Designing a minibinder against a Rhodococcus aminoglycoside phosphotransferase

The target is an aminoglycoside phosphotransferase from Rhodococcus.

Target sequence: MLAGAYGGEARFYSDIEPSVAVLTPSCYHVTVGEDGEFTLLLEDAAPALPGDQLAGCIVDEAHDAVRNLAGLHGPRWCAPDLHESDWLTTTDAEQARILAELHGPAIEPFVDGRGELIGADDRDTLWACAELTEGWVLARSDRFALLHGDYRLDNLLFPPRGESGVVPVDWQTLTVGLPARDLACFVGTSPAPAVRREHEQALVSTCHRALLCHGVECYGLQQCWDDYRFAMLPCPRASDGATGR

Starting binder sequence: PRLRLYQNGELRARVRVEGIPEDDNPAHRKAVILVVANNSDPAVVRDLVEIFARALGFRRVEVRFVPPGAV

Here is the predicted structure of the unmutated complex.
Amino acid sequence: MLAGAYGGEARFYSDIEPSVAVLTPSCYHVTVGEDGEFTLLLEDAAPALPGDQLAGCIVDEAHDAVRNLAGLHGPRWCAPDLHESDWLTTTDAEQARILAELHGPAIEPFVDGRGELIGADDRDTLWACAELTEGWVLARSDRFALLHGDYRLDNLLFPPRGESGVVPVDWQTLTVGLPARDLACFVGTSPAPAVRREHEQALVSTCHRALLCHGVECYGLQQCWDDYRFAMLPCPRASDGATGR
Amino acid sequence: PRLRLYQNGELRARVRVEGIPEDDNPAHRKAVILVVANNSDPAVVRDLVEIFARALGFRRVEVRFVPPGAV
């Protein structure tokens, strides 16, 4: 079984790319060896350049990115064969629990307004967050699609200003799961916080309309919004409205 | 076309491929491949480029290593 991150990207181009509508560099050649070694020959997307995670993106770029994201999710939305792949990672209870344990220790301590570290109760809080992360990963499993898995500015090539056609790269995190996780990853990390607050409803609407254009049925805007808000919960900054829902 | 050659996730070269007909038979095309290696052994890059060119159907391959601005 070639389950390594390197093999997953090659298999995206050989096996998945023809069945999705998300923009990709044209693949001229791909090989995957029995030992997991692979070679890719891809179109050079110049003059498109990666975004800058610290600088953020402008609103038009954000709309382009979430519209294009629907081209990954929509064509294979809830396709039963996604769970039957021998190389695509699929979240299950054991894998979700492992991810939750890794994610939980990575959460930085929450300090009170005096800058003091919180003592033994902080450890209990971190373990409770790890248990909630497991539930988060497993929730809403009746909606699933192919996910990029790391859909953020460093992995997006933007064309010159005034053009559309953002190109995602770095498919090593390809997985199957809740589509709103990719959307939340992008919206939660890519626009500056003030831009996100002003535009996030429009961005979610843009993604949802694009999903419908790709043939997704029985998925209303309110459900898409609810899934997005749910997917934002693990990010402390992105959860400004989570408790006040 | 301008292309990027990756091996195991690492960028090994930027390339530009041109197909030049050698006669009236379309199967008899020569590839001229301009290569800028990216922190990689040129011999390894040449081998990969030649394998790819044969996979694309080129009968003969000429590989030229060039300065970065040429690709």
């Amino acid at each position: 079984m070639l389950a390594g991150a390197y093999g997953g990207e090659a298999r995206f181009y050989s096996d998945i790319e023809p069945s999705v509508a998300v923009l990709t560099p044209s693949c001229y050649h791909v090989t995957v060896g029995e030992d997991g070694e692979f070679t890719l020959l891809l179109e050079d997307a110049a003059p498109a350049l990666p975004g800058d995670q610290l600088a953020g993106c402008i609103v038009d770029e954000a709309h382009d990115a979430v519209r294009n994201l629907a081209g990954l999710h929509g064509p294979r939305w809830c396709a039963p064969d996604l769970h039957e792949s021998d190389w695509l990672t699929t979240t299950d209870a054991e894998q979700a629990r492992i991810l939750a344990e890794l994610h939980g220790p990575a959460i930085e301590p929450f300090v009170d307004g005096r800058g003091e570290l919180i003592g033994a109760d902080d450890r209990d809080t971190l373990w409770a967050c790890a248990e909630l992360t497991e539930g988060w990963v497993l929730a809403r499993s009746d909606r699933f699609a192919l996910l990029h898995g790391d859909y953020r500015l460093d992995n997006l090539l933007f064309p010159p200003r005034g053009e559309s056609g953002v190109v995602p790269v770095d498919w090593q995190t390809l997985t199957v799961g809740l589509p709103a996780r990719d959307l939340a990853c992008f919206v939660g990390t890519s626009p500056a916080p003030a831009v996100r607050r002003e535009h996030e409803q429009a961005l979610v609407s843009t993604c949802h309309r694009a999903l419908l254009c790709h043939g997704v049925e029985c998925y209303g805007l309110q459900q898409c919004w609810d899934d997005y808000r749910f997917a934002m919960l693990p990010c402390p900054r992105a959860s400004d409205g989570a408790t006040g829902r | 076309p301008r292309l990027r050659l990756y091996q195991n996730g690492e960028l090994r070269a930027r390339v530009r491929v041109e197909g030049i007909p050698e006669d009236d038979n379309p199967a008899h095309r020569k590839a001229v491949i301009l290569v800028v290696a990216n922190n990689s052994d040129p011999a390894v890059v040449r081998d990969l480029v030649e394998i790819f060119a044969r996979a694309l159907g080129f009968r003969r391959v000429e590989v030229r290593f060039v300065p970065p601005g040429a690709v």

Every structure and outcome here is a computer prediction, and none has been measured.

Mutant 1. What does A55P, a proline in the binder's first helix, do to the starting design? Result: it scores level with the start. Binder Ala55 only grazes target His29, and Pro55 has no lasting contact with the target, so little is given up. Proline often disrupts a helix because it lacks a backbone NH, but no penalty shows here. The starting design remains the template, meaning the best design so far, on which the next mutant is built.

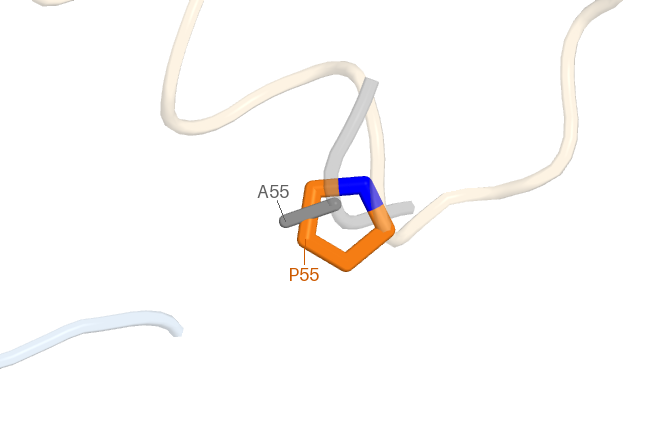
A55P with the old binder laid onto the new pose, old side chain gray and new one orange; target residues are blue in these close-ups, but none is near enough to appear here. Dashes in these pictures mark polar contacts in a single prediction; the discussion ignores those that don't recur across predictions.

Mutant 2. How does the binder respond to R16N/K30E, which replaces one positive side chain in its second strand and another in a loop? Result: the modelled interface improves. Neither position holds a contact with the target before or after, and elsewhere binder Tyr6 stops packing against target Leu40, so the contacts do not explain the gain. The pair makes the binder's net charge more negative, which might suit a target rich in acidic residues, but neither substitution can be credited alone. Both are carried forward in the new template.

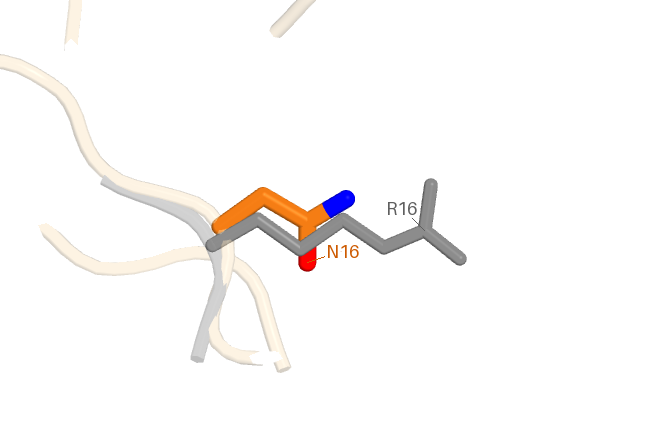
R16N, with no target residue close enough to be drawn.

Mutant 3. What comes of Q7R/N39D, with arginine in the binder's first strand and aspartate in a loop? Result: it scores far below the template. Binder Gln7 rests against target Thr39, whereas Arg7 forms a salt bridge with target Glu37 instead. Binder position 39 stays clear of the target as either asparagine or aspartate. A new salt bridge looks attractive, yet the design as a whole suffers, and this mutant cannot tell us which substitution is responsible. Neither is kept.

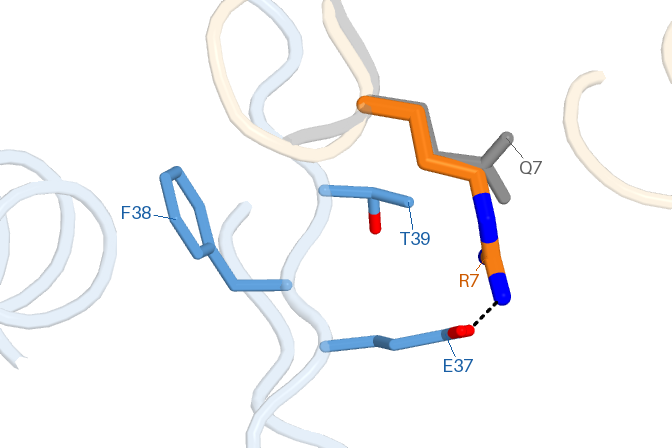
Q7R with target Glu37, Phe38 and Thr39.

Mutant 4. What is the effect of L3G/R4E, at neighboring positions in the binder's first strand? Result: the modelled interface deteriorates sharply. Binder Leu3 packs against target Tyr28, Leu41 and Leu42, while glycine, with no side chain, merely brushes the stretch from Leu41 to Asp44. Binder Arg4 makes a backbone hydrogen bond with target Leu42 and a salt bridge with target Asp44. Glu4 keeps the backbone bond but sets a negative charge beside that aspartate. Elsewhere, binder Ile51 gains target His29 and binder Gln7 leaves target Thr39. Lost hydrophobic packing and charge repulsion are both plausible causes, and the pair is dropped.

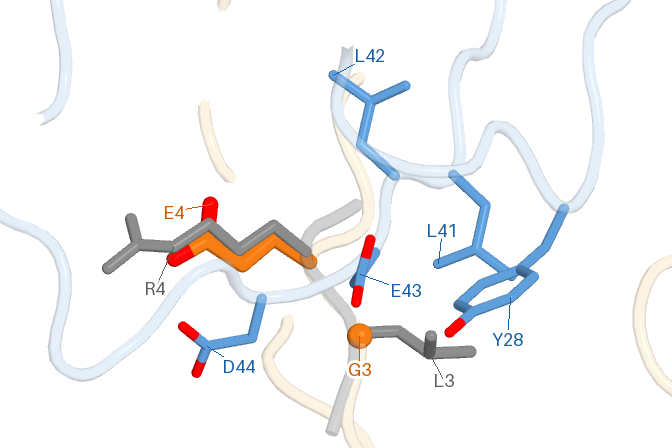
L3G/R4E with target Tyr28, Leu41, Leu42, Glu43 and Asp44.

Mutant 5. How does Q7R fare by itself? Result: it underperforms the template by a wide margin in silico. Binder Arg7 again abandons target Thr39, packing against target Glu37 and forming a salt bridge with it, while binder Tyr6 regains target Leu40. Q7R is therefore enough for a fall like that of mutant 3, without N39D. The contacts offer no clear reason, although a long, positive side chain may fit this end of the strand poorly. The template keeps Gln7.

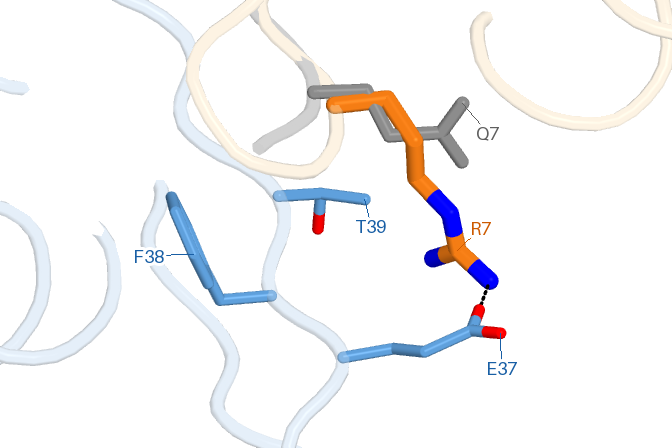
Q7R as a single substitution, with target Glu37, Phe38 and Thr39.

Mutant 6. What does A55P do now that the template carries R16N/K30E? Result: the predicted effect is again neutral. In this background binder Ala55 packs against target His29, and proline gives up that contact. The helix's other contacts shift, with binder Ile51 picking up target His29 and Leu41, and binder Phe52 trading His29 for target Tyr28. Binder Leu3 also loses target Leu42. These gains and losses may roughly cancel, which suggests the helix has more than one way to sit. The template is unchanged.

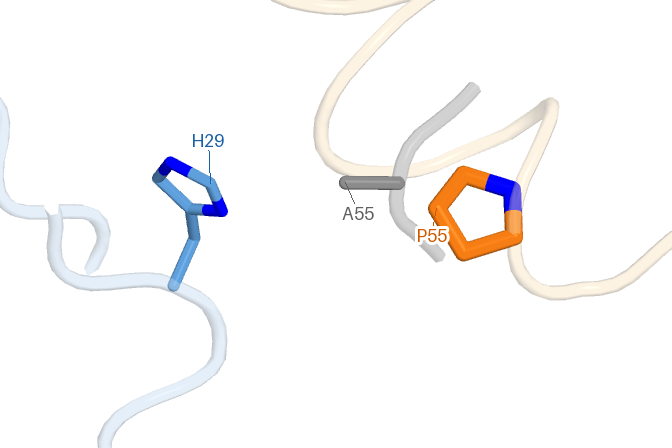
A55P with target His29.

Mutant 7. What happens with P1L/F52H, which alters the binder's first residue and an aromatic residue in its first helix? Result: the predicted effect is negative. Binder Leu1 packs against target Tyr28, which Pro1 hardly reaches. Binder Phe52 lies against target His29, Thr39 and Leu41. His52 keeps the packing with His29 and Leu41 and adds hydrogen bonds to His29 and the backbone of Tyr28, and binder Tyr6 touches target Leu40 again. The added contacts bring no net benefit, perhaps because a polar ring is a poorer partner for leucine, though the two substitutions are not separated here. Both are discarded.

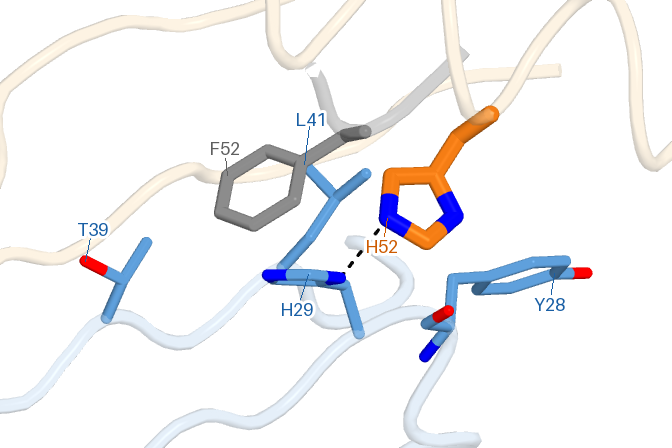
F52H with target Tyr28, His29, Thr39 and Leu41.

Mutant 8. Where does R14V/A55H, in the binder's second strand and first helix, leave the design? Result: it scores well below the template. Binder position 14 only skims target Asp44 as either arginine or valine, and binder His55 packs against target His29 as alanine does. Binder Arg2 and Tyr6 even gain packing, on target Asp44 and Leu40 respectively, so the contacts do not account for the drop. Removing a positive charge near an aspartate could matter, as could a bulky ring in place of a methyl group. Neither substitution goes forward.

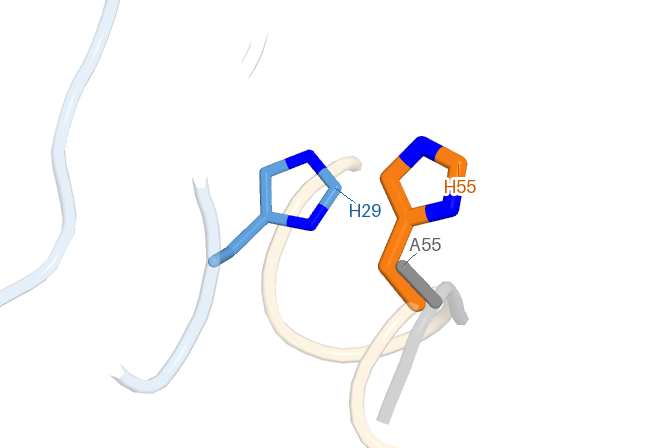
A55H with target His29.

Mutant 9. What about R14I, a single substitution in the binder's second strand? Result: the modelled interface deteriorates. Like arginine, binder Ile14 makes only glancing contact with target Asp44. The extra packing by binder Arg2 and Tyr6 seen in mutant 8 returns, but binder Leu5 loses target Leu41. Both mutants with a branched hydrophobic residue at position 14 fare poorly, so Arg14 may help through longer-range attraction to Asp44 or by supporting the neighboring strand. It stays in the template.

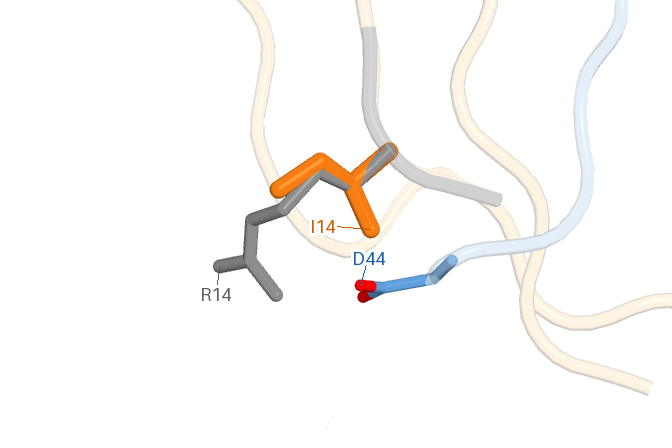
R14I with target Asp44.

Mutant 10. How does the design take R12Q, two positions earlier in the same binder strand? Result: it performs on a par with the template in silico. Neither Arg12 nor Gln12 has a persistent contact with the target, which probably explains the tolerance. It also shows that removing a positive charge does not automatically help, a reason for caution about the charge explanation for mutant 2. The template retains Arg12.

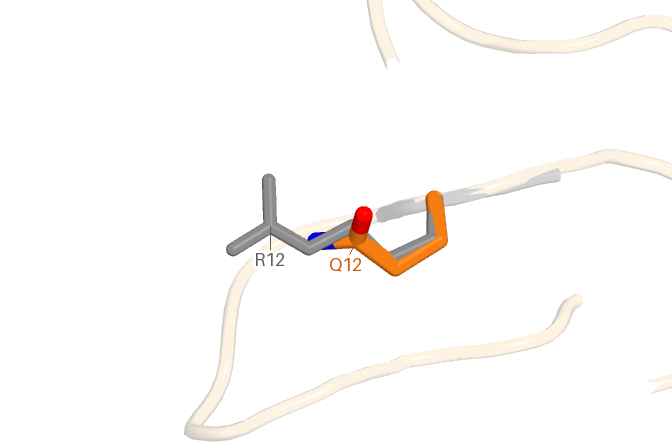
R12Q, with no target residue near enough to be shown.

Mutant 11. What does Q7E, an acidic residue in the binder's first strand, do? Result: the modelled interface is essentially unchanged in quality. Binder Glu7 packs against target Thr39 just as glutamine does, and binder Tyr6 recovers target Leu40. Glutamate is nearly the same size and shape as glutamine, and its charge brings no evident penalty despite nearby target Glu37. Set beside Q7R, this suggests that shape matters more at position 7 than pairing opposite charges. With nothing gained, Gln7 remains.

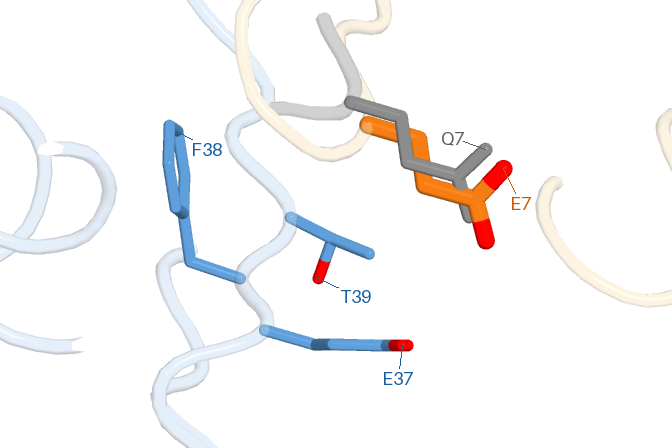
Q7E with target Glu37, Phe38 and Thr39.

Mutant 12. What follows from R4A, which trims a side chain in the binder's first strand to a methyl group? Result: the predicted effect is strongly negative. The model no longer places the binder on the target with confidence, so no new contacts can be described. In the template, binder Arg4 packs against target Asp44 and forms a salt bridge with it, besides its backbone bond to target Leu42. Alanine could in principle keep the backbone bond, so the side chain is probably what matters. This agrees with mutant 4 and shows that a large loss needs no repelling charge. Arg4 is retained.

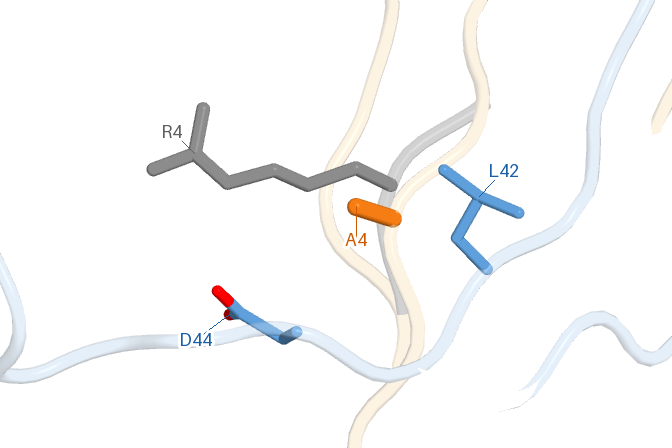
R4A with target Leu42 and Asp44.

Mutant 13. How does N8A/L56V behave, with smaller side chains in the loop after the binder's first strand and in its first helix? Result: it underperforms badly in silico. No reliable arrangement of the complex emerges. In the template, binder Asn8 packs against target Glu37 and hydrogen-bonds to the backbone of target Phe38 through both its own backbone and its side chain, while binder Leu56 packs against target Tyr28. Alanine cannot make the side-chain bond, and valine is shorter than leucine and less suited to helices. Either or both could be to blame, and the pair is set aside.

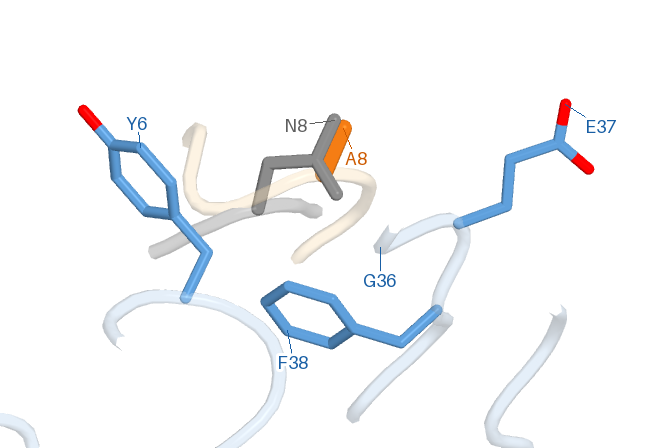
N8A with the target's Tyr6, Gly36, Glu37 and Phe38.

Mutant 14. What does F52H do in the binder's helix without P1L? Result: it scores below the template. Binder His52 packs against the same target residues as phenylalanine, namely His29, Thr39 and Leu41, and adds hydrogen bonds to His29 and Thr39. The substitution is thus unfavorable alone and could account for mutant 7. A likely reason is that burying a polar ring beside Leu41 costs more in lost contact with water than the new bonds repay. Phe52 stays.

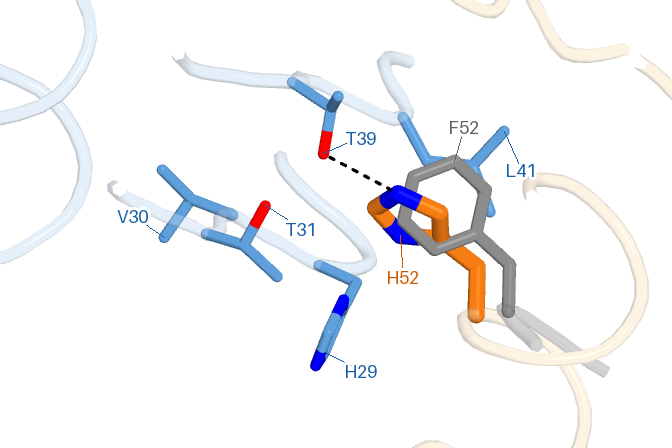
F52H with target His29, Val30, Thr31, Thr39 and Leu41.

Mutant 15. What is the outcome of Y6N, a small polar residue in place of an aromatic one in the binder's first strand? Result: the modelled interface deteriorates severely. The binder's position on the target becomes too uncertain to read contacts from. In the template, binder Tyr6 makes a backbone hydrogen bond with target Leu40 and packs against target Leu42. Asparagine offers little hydrophobic surface and is less at home in a strand, so it may undermine both the packing and the strand pairing. The template keeps its tyrosine.

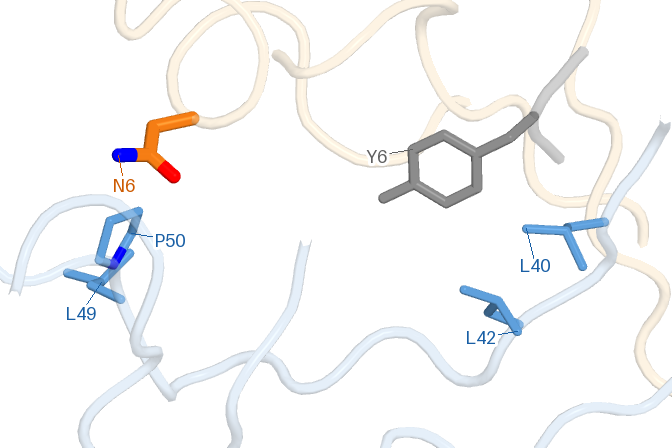
Y6N laid onto the earlier design's pose, with target Leu40, Leu42, Leu49 and Pro50.

Mutant 16. What does F65R, a charged residue replacing an aromatic one in the binder's fourth strand, do? Result: it outperforms the template by a wide margin in silico. Neither Phe65 nor Arg65 holds a contact with the target, and the differences appear elsewhere. Binder Leu3 gains packing on target Glu43, binder Ile20 on target Tyr28, and binder Ile51 on target His29. Meanwhile binder Gln7 leaves target Thr39 and binder Phe52 leaves His29. The effect seems indirect, perhaps a change in how the binder's fold settles, and the contacts alone do not explain its size. F65R is carried forward.

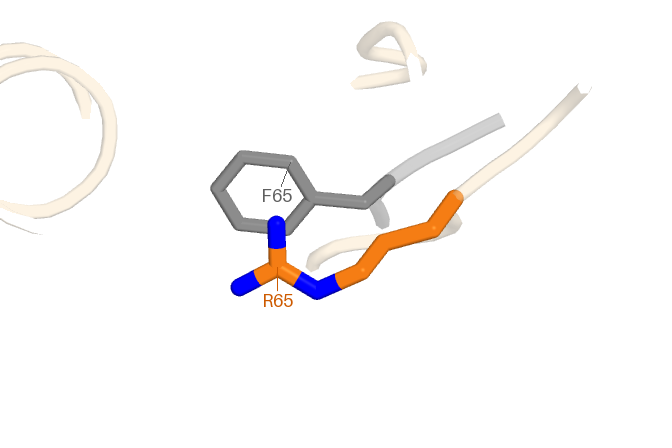
F65R with the old binder laid onto the new pose and no target residue close enough to be drawn.

The best design overall is mutant 16, which carries R16N/K30E/F65R relative to the start. It scores far above the starting design, and its interface is predicted with confidence.

Final binder sequence: PRLRLYQNGELRARVNVEGIPEDDNPAHREAVILVVANNSDPAVVRDLVEIFARALGFRRVEVRRVPPGAV

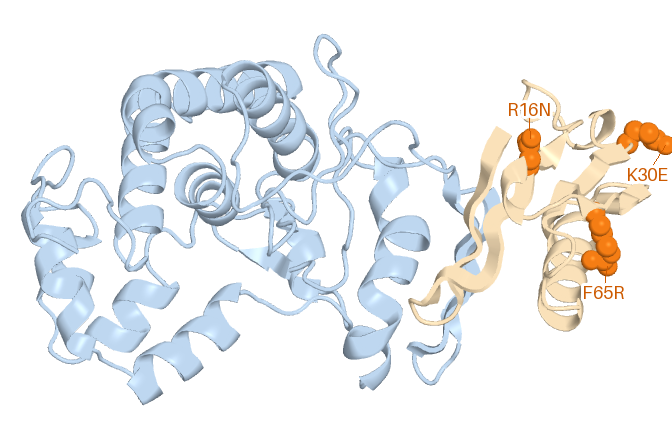
The whole final complex, with the target pale blue, the binder pale orange and the side chains that differ from the start as orange spheres.

So what does this target want from a binder? The predictions favor a strand that pairs with the target's own, with backbone hydrogen bonds from binder Arg2, Arg4, Tyr6 and Asn8 to target Asp44, Leu42, Leu40 and Phe38 respectively. The best-supported side chains are a positive one at binder position 4, facing target Asp44, and a large aromatic one at position 6, over target Leu40 and Leu42. Asn8, with its side-chain bond to the target backbone, and Leu3 also look worth keeping, although each was changed only alongside another residue.

Beside that strand, the models favor hydrophobic cover for target Tyr28, His29 and Leu41, supplied by binder Leu3, Leu5, Ile20, Ile51 and Phe52. On the binder, they argue against shrinking Arg4 or Tyr6, placing arginine at position 7 or histidine at 52, and swapping Arg14 for a branched hydrophobic residue. An extra salt bridge or hydrogen bond is no guarantee of a better prediction. The substitutions behind the predicted gains all lie at positions without steady target contact, so it is worth exploring the rest of the binder while preserving the paired strand.